Q: The target is a YbjN domain-containing protein from Oscillatoriales: MNYENKKDSDAFKILKQFLYEEGWEPEIIEDKKACRLNCNLENISVVLYTRILSDLDQFIVYVTSSISVPKEQLNIAAEYLHRVNYGLRVASFEMNYEDGEVRCKGCIDFEGDVLSKIYIRNIIYLVLKTADYYFPGLAIVLQELKTIDEVIAELQA

The starting minibinder is: MKRFKFKELTDEEFEKVQNKIKENKALRSAVLLMSGGKPFLFMPDEIADSFSEEFDPDEAEEVDAEEALEILEEKFGSFFKGYKNFKQ

Predicted complex (target, then binder):
Amino acid sequence: MNYENKKDSDAFKILKQFLYEEGWEPEIIEDKKACRLNCNLENISVVLYTRILSDLDQFIVYVTSSISVPKEQLNIAAEYLHRVNYGLRVASFEMNYEDGEVRCKGCIDFEGDVLSKIYIRNIIYLVLKTADYYFPGLAIVLQELKTIDEVIAELQA
Amino acid sequence: MKRFKFKELTDEEFEKVQNKIKENKALRSAVLLMSGGKPFLFMPDEIADSFSEEFDPDEAEEVDAEEALEILEEKFGSFFKGYKNFKQ
């Protein structure tokens, strides 16, 4: 094993160790150095996808829910997500215009250092909490139960 | 006037519904919610019959928009509570 492969193995090992220590049983995707699992949050069910990008020394967290945006509502969803994002610092929402998938993302560039278990925990939980807080509002907007203005005002109240 | 369906899911129903939504883009207006650790399905009425293989459609409660908001606020009121205490 060359030096780069050993370093990458260590980061992925740390990620897996953290997830098991939290009591989770992730699906391990070895060839991508990724872990996937279902999380039942306080307000919504999500899929947590975590991955070590070995060639870039990056750790990526994606959180998705069952919510997907119909083609005719992409612009309304984009406005909601954009207005939510303006108040976020670490996590952000992204939407794929091709299929309406929405995800909450966080990323750590750990080039030149060791990926800390503390940083893994902090970003995973922040992305999960952000998703849990804002995904339900997206659902309300898409179902036309409230306008974007009404939902944003309630979230900022 | 818009109509909706609302149903608490068993764990088996939850898994089946998740998989069906993933496989069918037309069902992506269906939302899986959680309250007190229990999964709930909330959706426009017009797609409810698409889940007839996953659960008996008569088990879902039909509601209008006002009733839907009332249920959502009662069961999922934490949608609106966390922002003042949430910091990023």

A: All structures and binding effects here come from computation, not measurement.

Q: What does M34W/P44S/A65M/A68F do to the binder?

A: It comes out behind in the prediction, with no reliable pose. Originally, strand residue M34 lies against the target's N40 and N43 to S45, P44 meets target Q143, and both helix alanines graze target L145. Three larger side chains may crowd the interface, but no single mutation can be blamed.

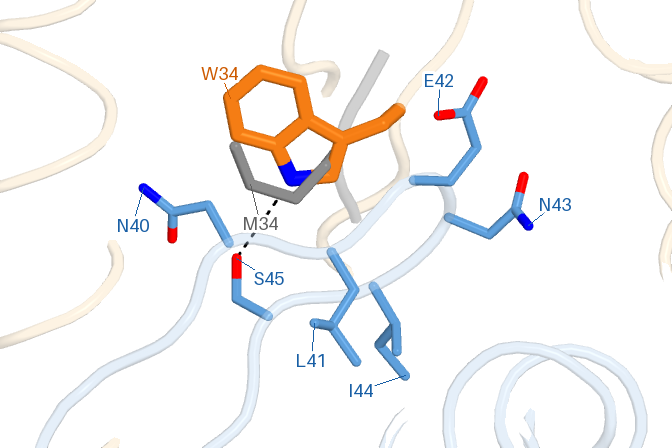
M34W beside target N40 to S45, with the old side chain gray, the new one orange and target residues blue. Here and below, any dashes link polar atoms that lie close in one sampled model; the discussion ignores those that don't recur across predictions.

Q: And F79I?

A: Computed binding holds level, so the start remains the running best. Both side chains, in the third helix, rest on target N43 and P136, suggesting that an aromatic ring is dispensable here.

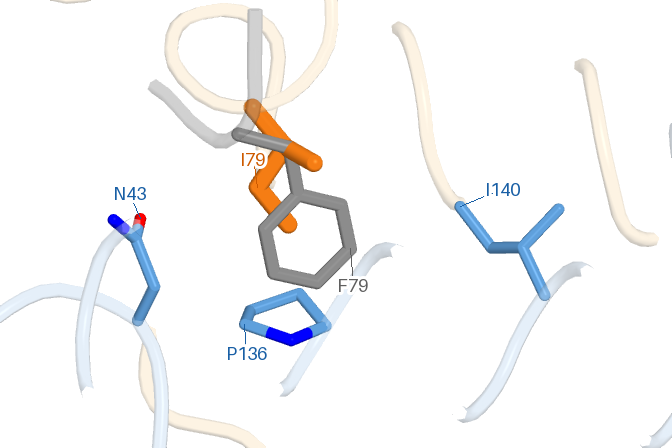
F79I with target N43, P136 and I140.

Q: How does K2E/I21V/K25M/F86P fare?

A: It scores below the start and cannot be placed confidently. Binder K2 had a salt bridge to target E144, which glutamate could repel, and loop residue F86 covered target L126, K129 and T130, a broad patch for proline. I21 and K25 made only glancing contact.

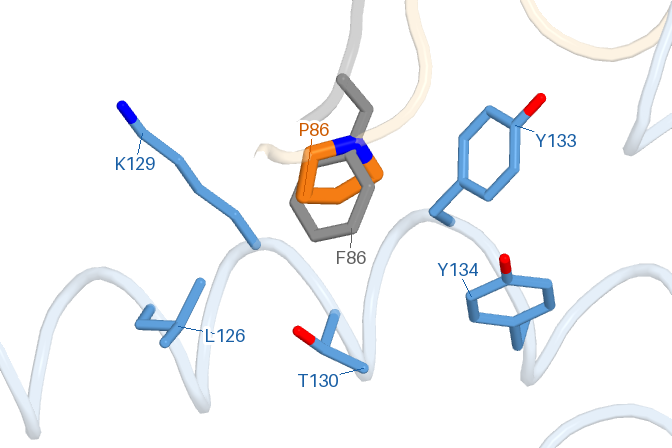
F86P with target L126, K129, T130, Y133 and Y134.

Q: What about E15K/M34Y/G82N/Q88D?

A: Computed binding goes down, and the pose is uncertain. E15 and G82 had little or no contact. Besides replacing M34, the mutant puts a shorter, charged side chain at binder Q88, which nestled against target L88 to A91 and hydrogen-bonded to their backbone. Either change could be costly.

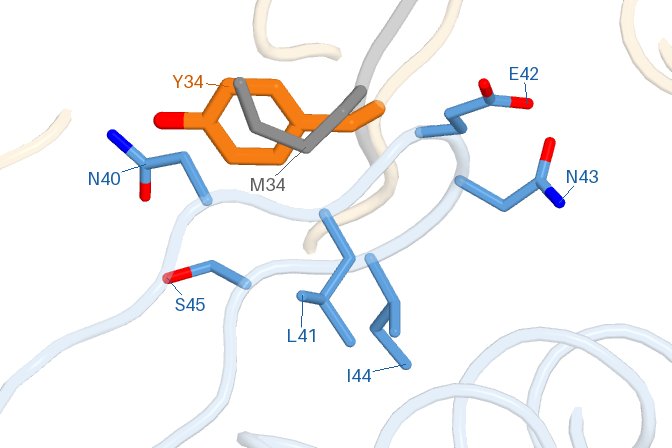
M34Y with target N40 to S45.

Q: What happens with F14Y/M34E?

A: The pair is predicted to impair binding, and no trustworthy pose emerges. F14, in the first helix, shared target S45 with M34. Adding a hydroxyl and a charge may disturb that largely uncharged contact.

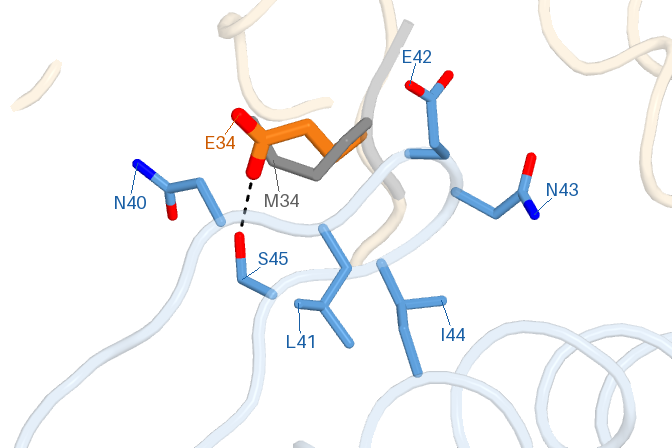
M34E with target N40 to S45.

Q: And M34H alone?

A: It scores about the same as the start, which stays the running best. Its pose is unreliable, so whether histidine keeps methionine's packing, or the backbone hydrogen bond to target N43, is unclear.

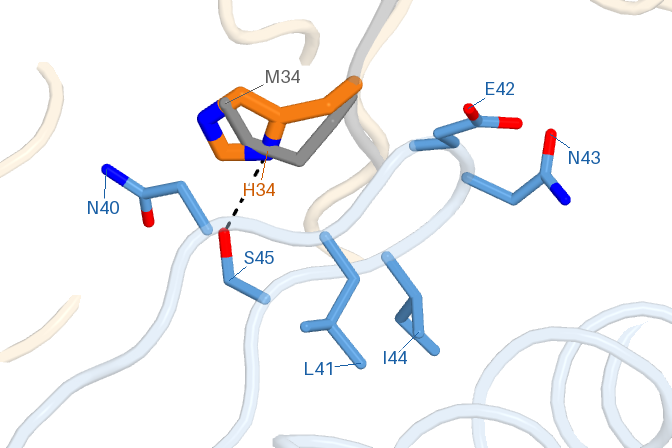
M34H with target N40 to S45.

Q: Where does L32I/F80P land?

A: It ties in the prediction and is not kept. Strand position 32 trades contact with target S66 for backbone pairing with S45. Proline in the third helix gives up phenylalanine's packing on target I140 and E154, and binder E73 loses its salt bridge to target K146. Gains and losses may cancel.

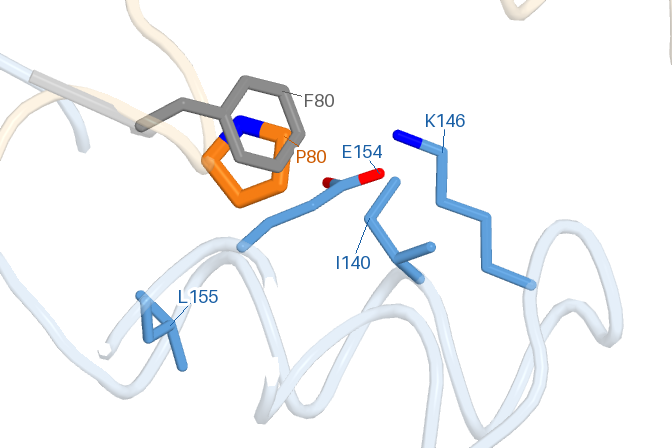
F80P with target I140, K146, E154 and L155.

Q: What does F4W/Q18N change?

A: Computed binding barely moves, and the start stands. On the first strand, tryptophan retains phenylalanine's contact with target L145 and hydrogen-bonds to Q143 instead of packing on it. The shorter N18 loses glutamine's hydrogen bond to target S45.

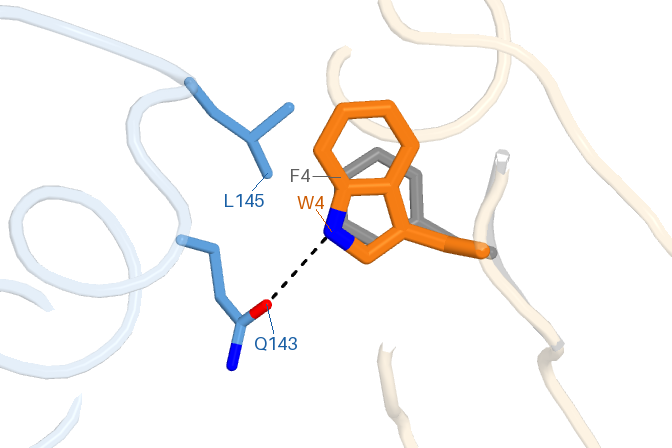
F4W with target Q143 and L145.

Q: How about Q18R/Y83R?

A: It comes out ahead in the prediction and becomes the running best. R18, in the first helix, leaves target S45 to lie against N38. Loop position 83 exchanges packing on target Y133 for a hydrogen bond through its own backbone, and binder K25 gains a salt bridge to target D99. The credit cannot be divided between the arginines.

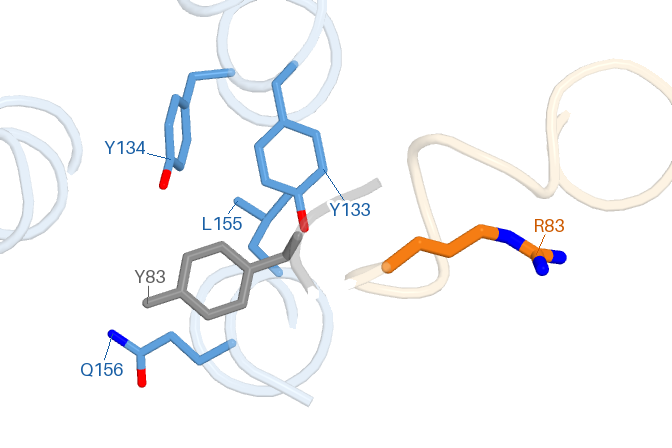
Y83R with target Y133, Y134, L155 and Q156.

Q: What does F42L do on that background?

A: It is inferior by the score, with no dependable pose. F42, on the third strand, lay against target Q143 and L145. Leucine is also hydrophobic but may be too small to cover both.

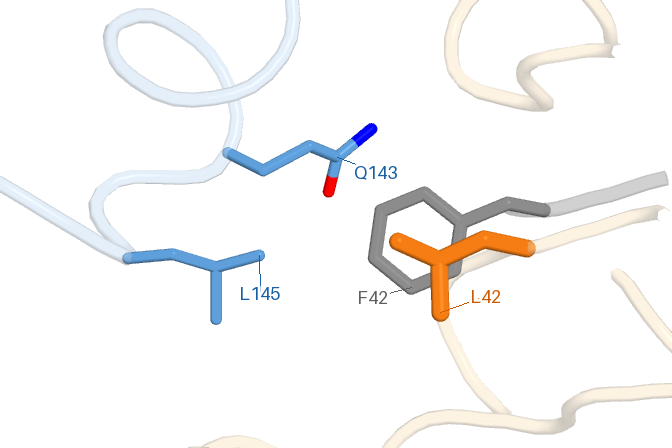
F42L with target Q143 and L145.

Q: And K2T/F79H?

A: Computed binding falls, and the placement is doubtful. In the running best, K2 only brushes target L142 to E144, while F79 sits on N43 and P136. Since isoleucine was tolerated at 79, histidine's polarity could be the trouble, though K2T may contribute.

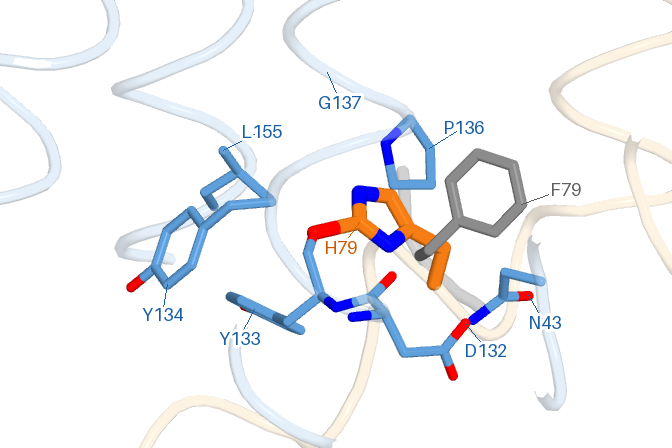
F79H with target N43, D132 to G137 and L155.

Q: What comes of R28A/L33H?

A: It scores below the running best and lacks a convincing pose. Loop residue R28 packed on target S68 and paired with its backbone; alanine removes most of that side chain. L33 only skimmed target N43 and I44, but histidine might unsettle the binder's strand.

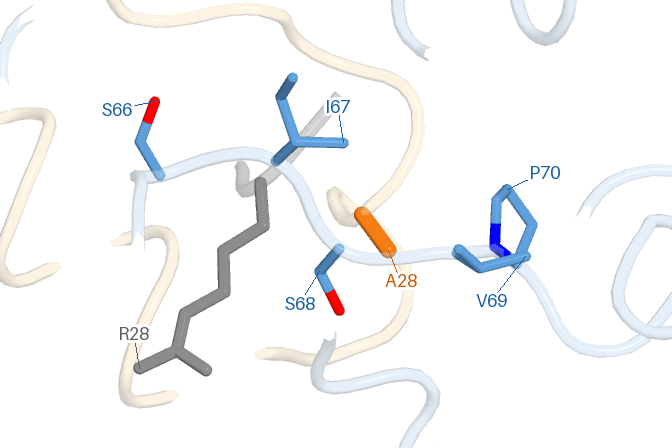
R28A with target S66 to P70.

Q: How does K22Q/S78G/F79I/K81G compare?

A: It is predicted to improve binding, and all four mutations carry forward. Q22, in the first helix, hydrogen-bonds to target N38, which lysine hardly reached. I79 keeps target P136 but leaves N43, the glycines replace marginal contacts, and binder Q88 gains contact with target L88 and R89. F79I alone was neutral earlier, so the other mutations or their combination probably matter.

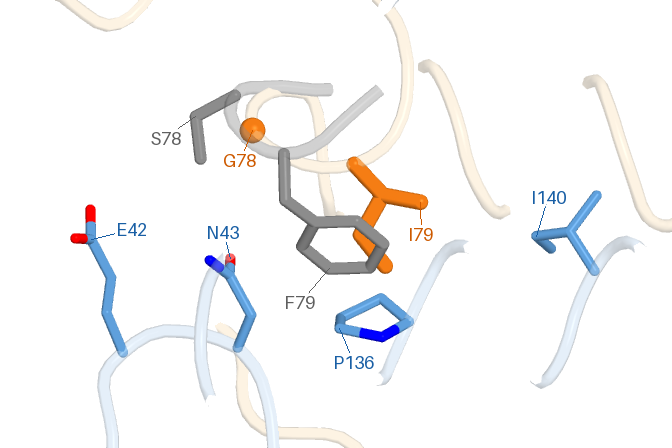
F79I and S78G with target E42, N43, P136 and I140.

Q: What about K2R?

A: The score is essentially unchanged, so lysine stays. Arginine turns a faint loop contact into a hydrogen bond to the backbone of target Q143, while binder Q88 loses one to target V90, perhaps offsetting it.

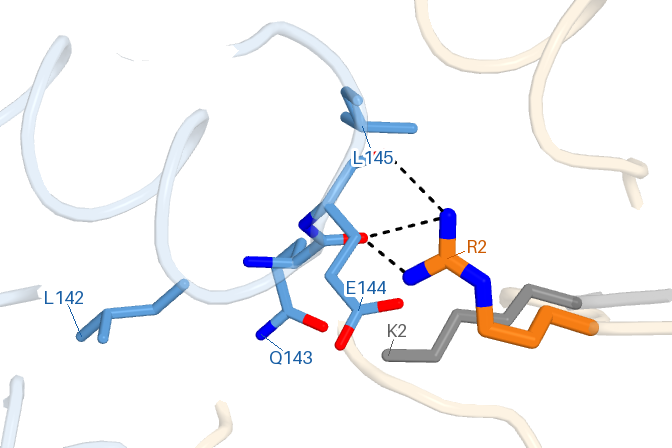
K2R with target L142 to L145.

Q: And R18K?

A: It comes out behind in the prediction. Both side chains pack on target N38, but with lysine, binder Q22 loses its hydrogen bond to that residue, and Q88 its bond to target V90. Despite new contacts elsewhere, charge alone seems insufficient; arginine's broad tip may help organize this spot.

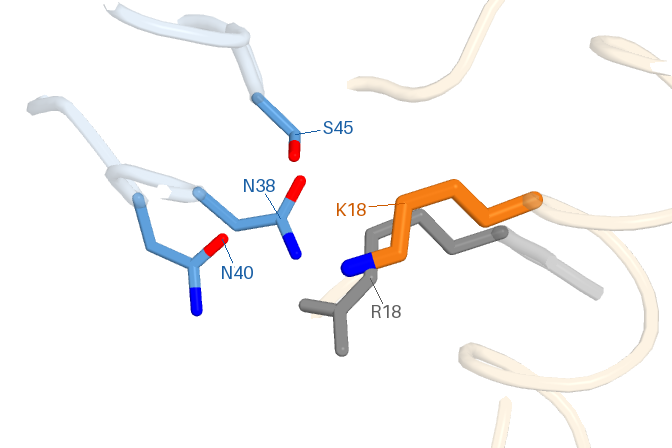
R18K with target N38, N40 and S45.

Q: What does S29L do?

A: Computed binding goes up sharply, making this the running best. The loop position keeps its backbone hydrogen bond to target Q143, and leucine adds packing on P70 and L142, apparently covering a hydrophobic patch beyond serine's reach. Binder K2 also regains its salt bridge to target E144, and R28 hydrogen-bonds to target S68.

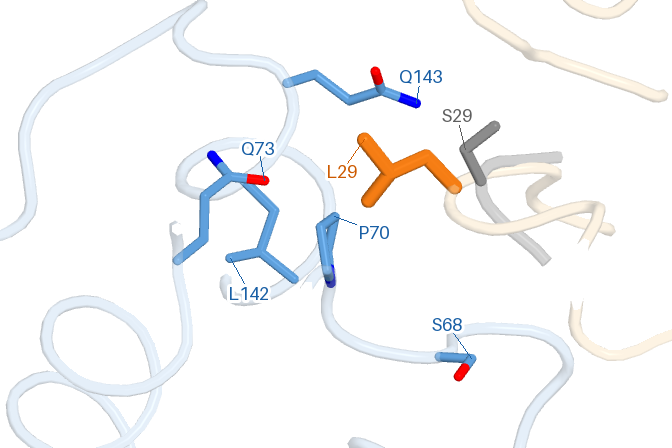
S29L with target S68, P70, Q73, L142 and Q143.

Q: How does F42L fare with L29 in place?

A: It scores far below the running best. Leucine still touches target Q143 and adds a backbone hydrogen bond to it, but loses L145. Binder L32 also loses its pairing with target S45 and its packing on S66. The larger ring may hold the binder's strands in position.

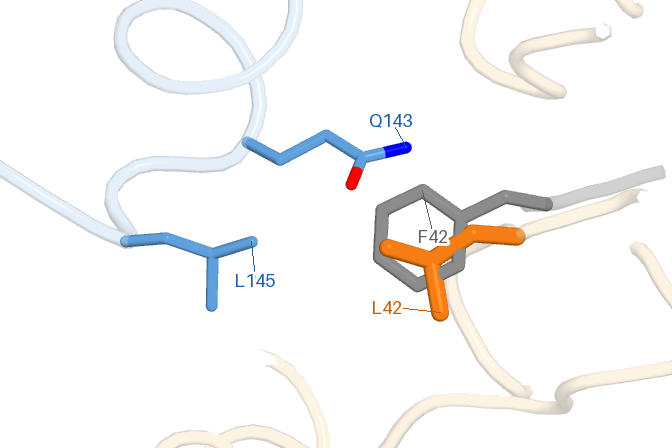
F42L with target Q143 and L145.

Q: Which design is best overall?

A: The one carrying Q18R/K22Q/S29L/S78G/F79I/K81G/Y83R, which scores far above the start and has a confidently modelled interface: MKRFKFKELTDEEFEKVRNKIQENKALRLAVLLMSGGKPFLFMPDEIADSFSEEFDPDEAEEVDAEEALEILEEKFGGIFGGRKNFKQ

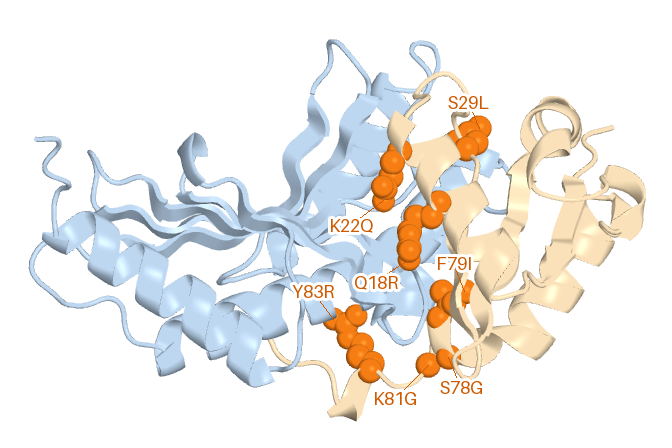
The final complex, with the target pale blue, the binder pale orange and side chains that differ from the start as orange spheres.

Q: What does this target want from a binder?

A: The predictions favor hydrophobic cover around the target's L142 to L145: leucine at binder position 29, also reaching target P70, phenylalanine at 42, and an aromatic at 4. They favor arginine over lysine at 18, beside target N38, where binder Q22 hydrogen-bonds. Position 79 accepts phenylalanine or isoleucine against target P136.

The best model also pairs the backbones of binder L32 and M34 with target S45 and N43, sets binder K2 and K25 against acidic target E144 and D99, and holds binder R28 at target S68. Binder F86 covers the target helix around T130, with Q88 hydrogen-bonding nearby.

The clearest things to avoid are leucine at 42 and lysine at 18. Tryptophan, tyrosine or glutamate at 34, histidine at 79, alanine at 28, proline at 86 and aspartate at 88 are also suspect, though each appears only alongside other mutations.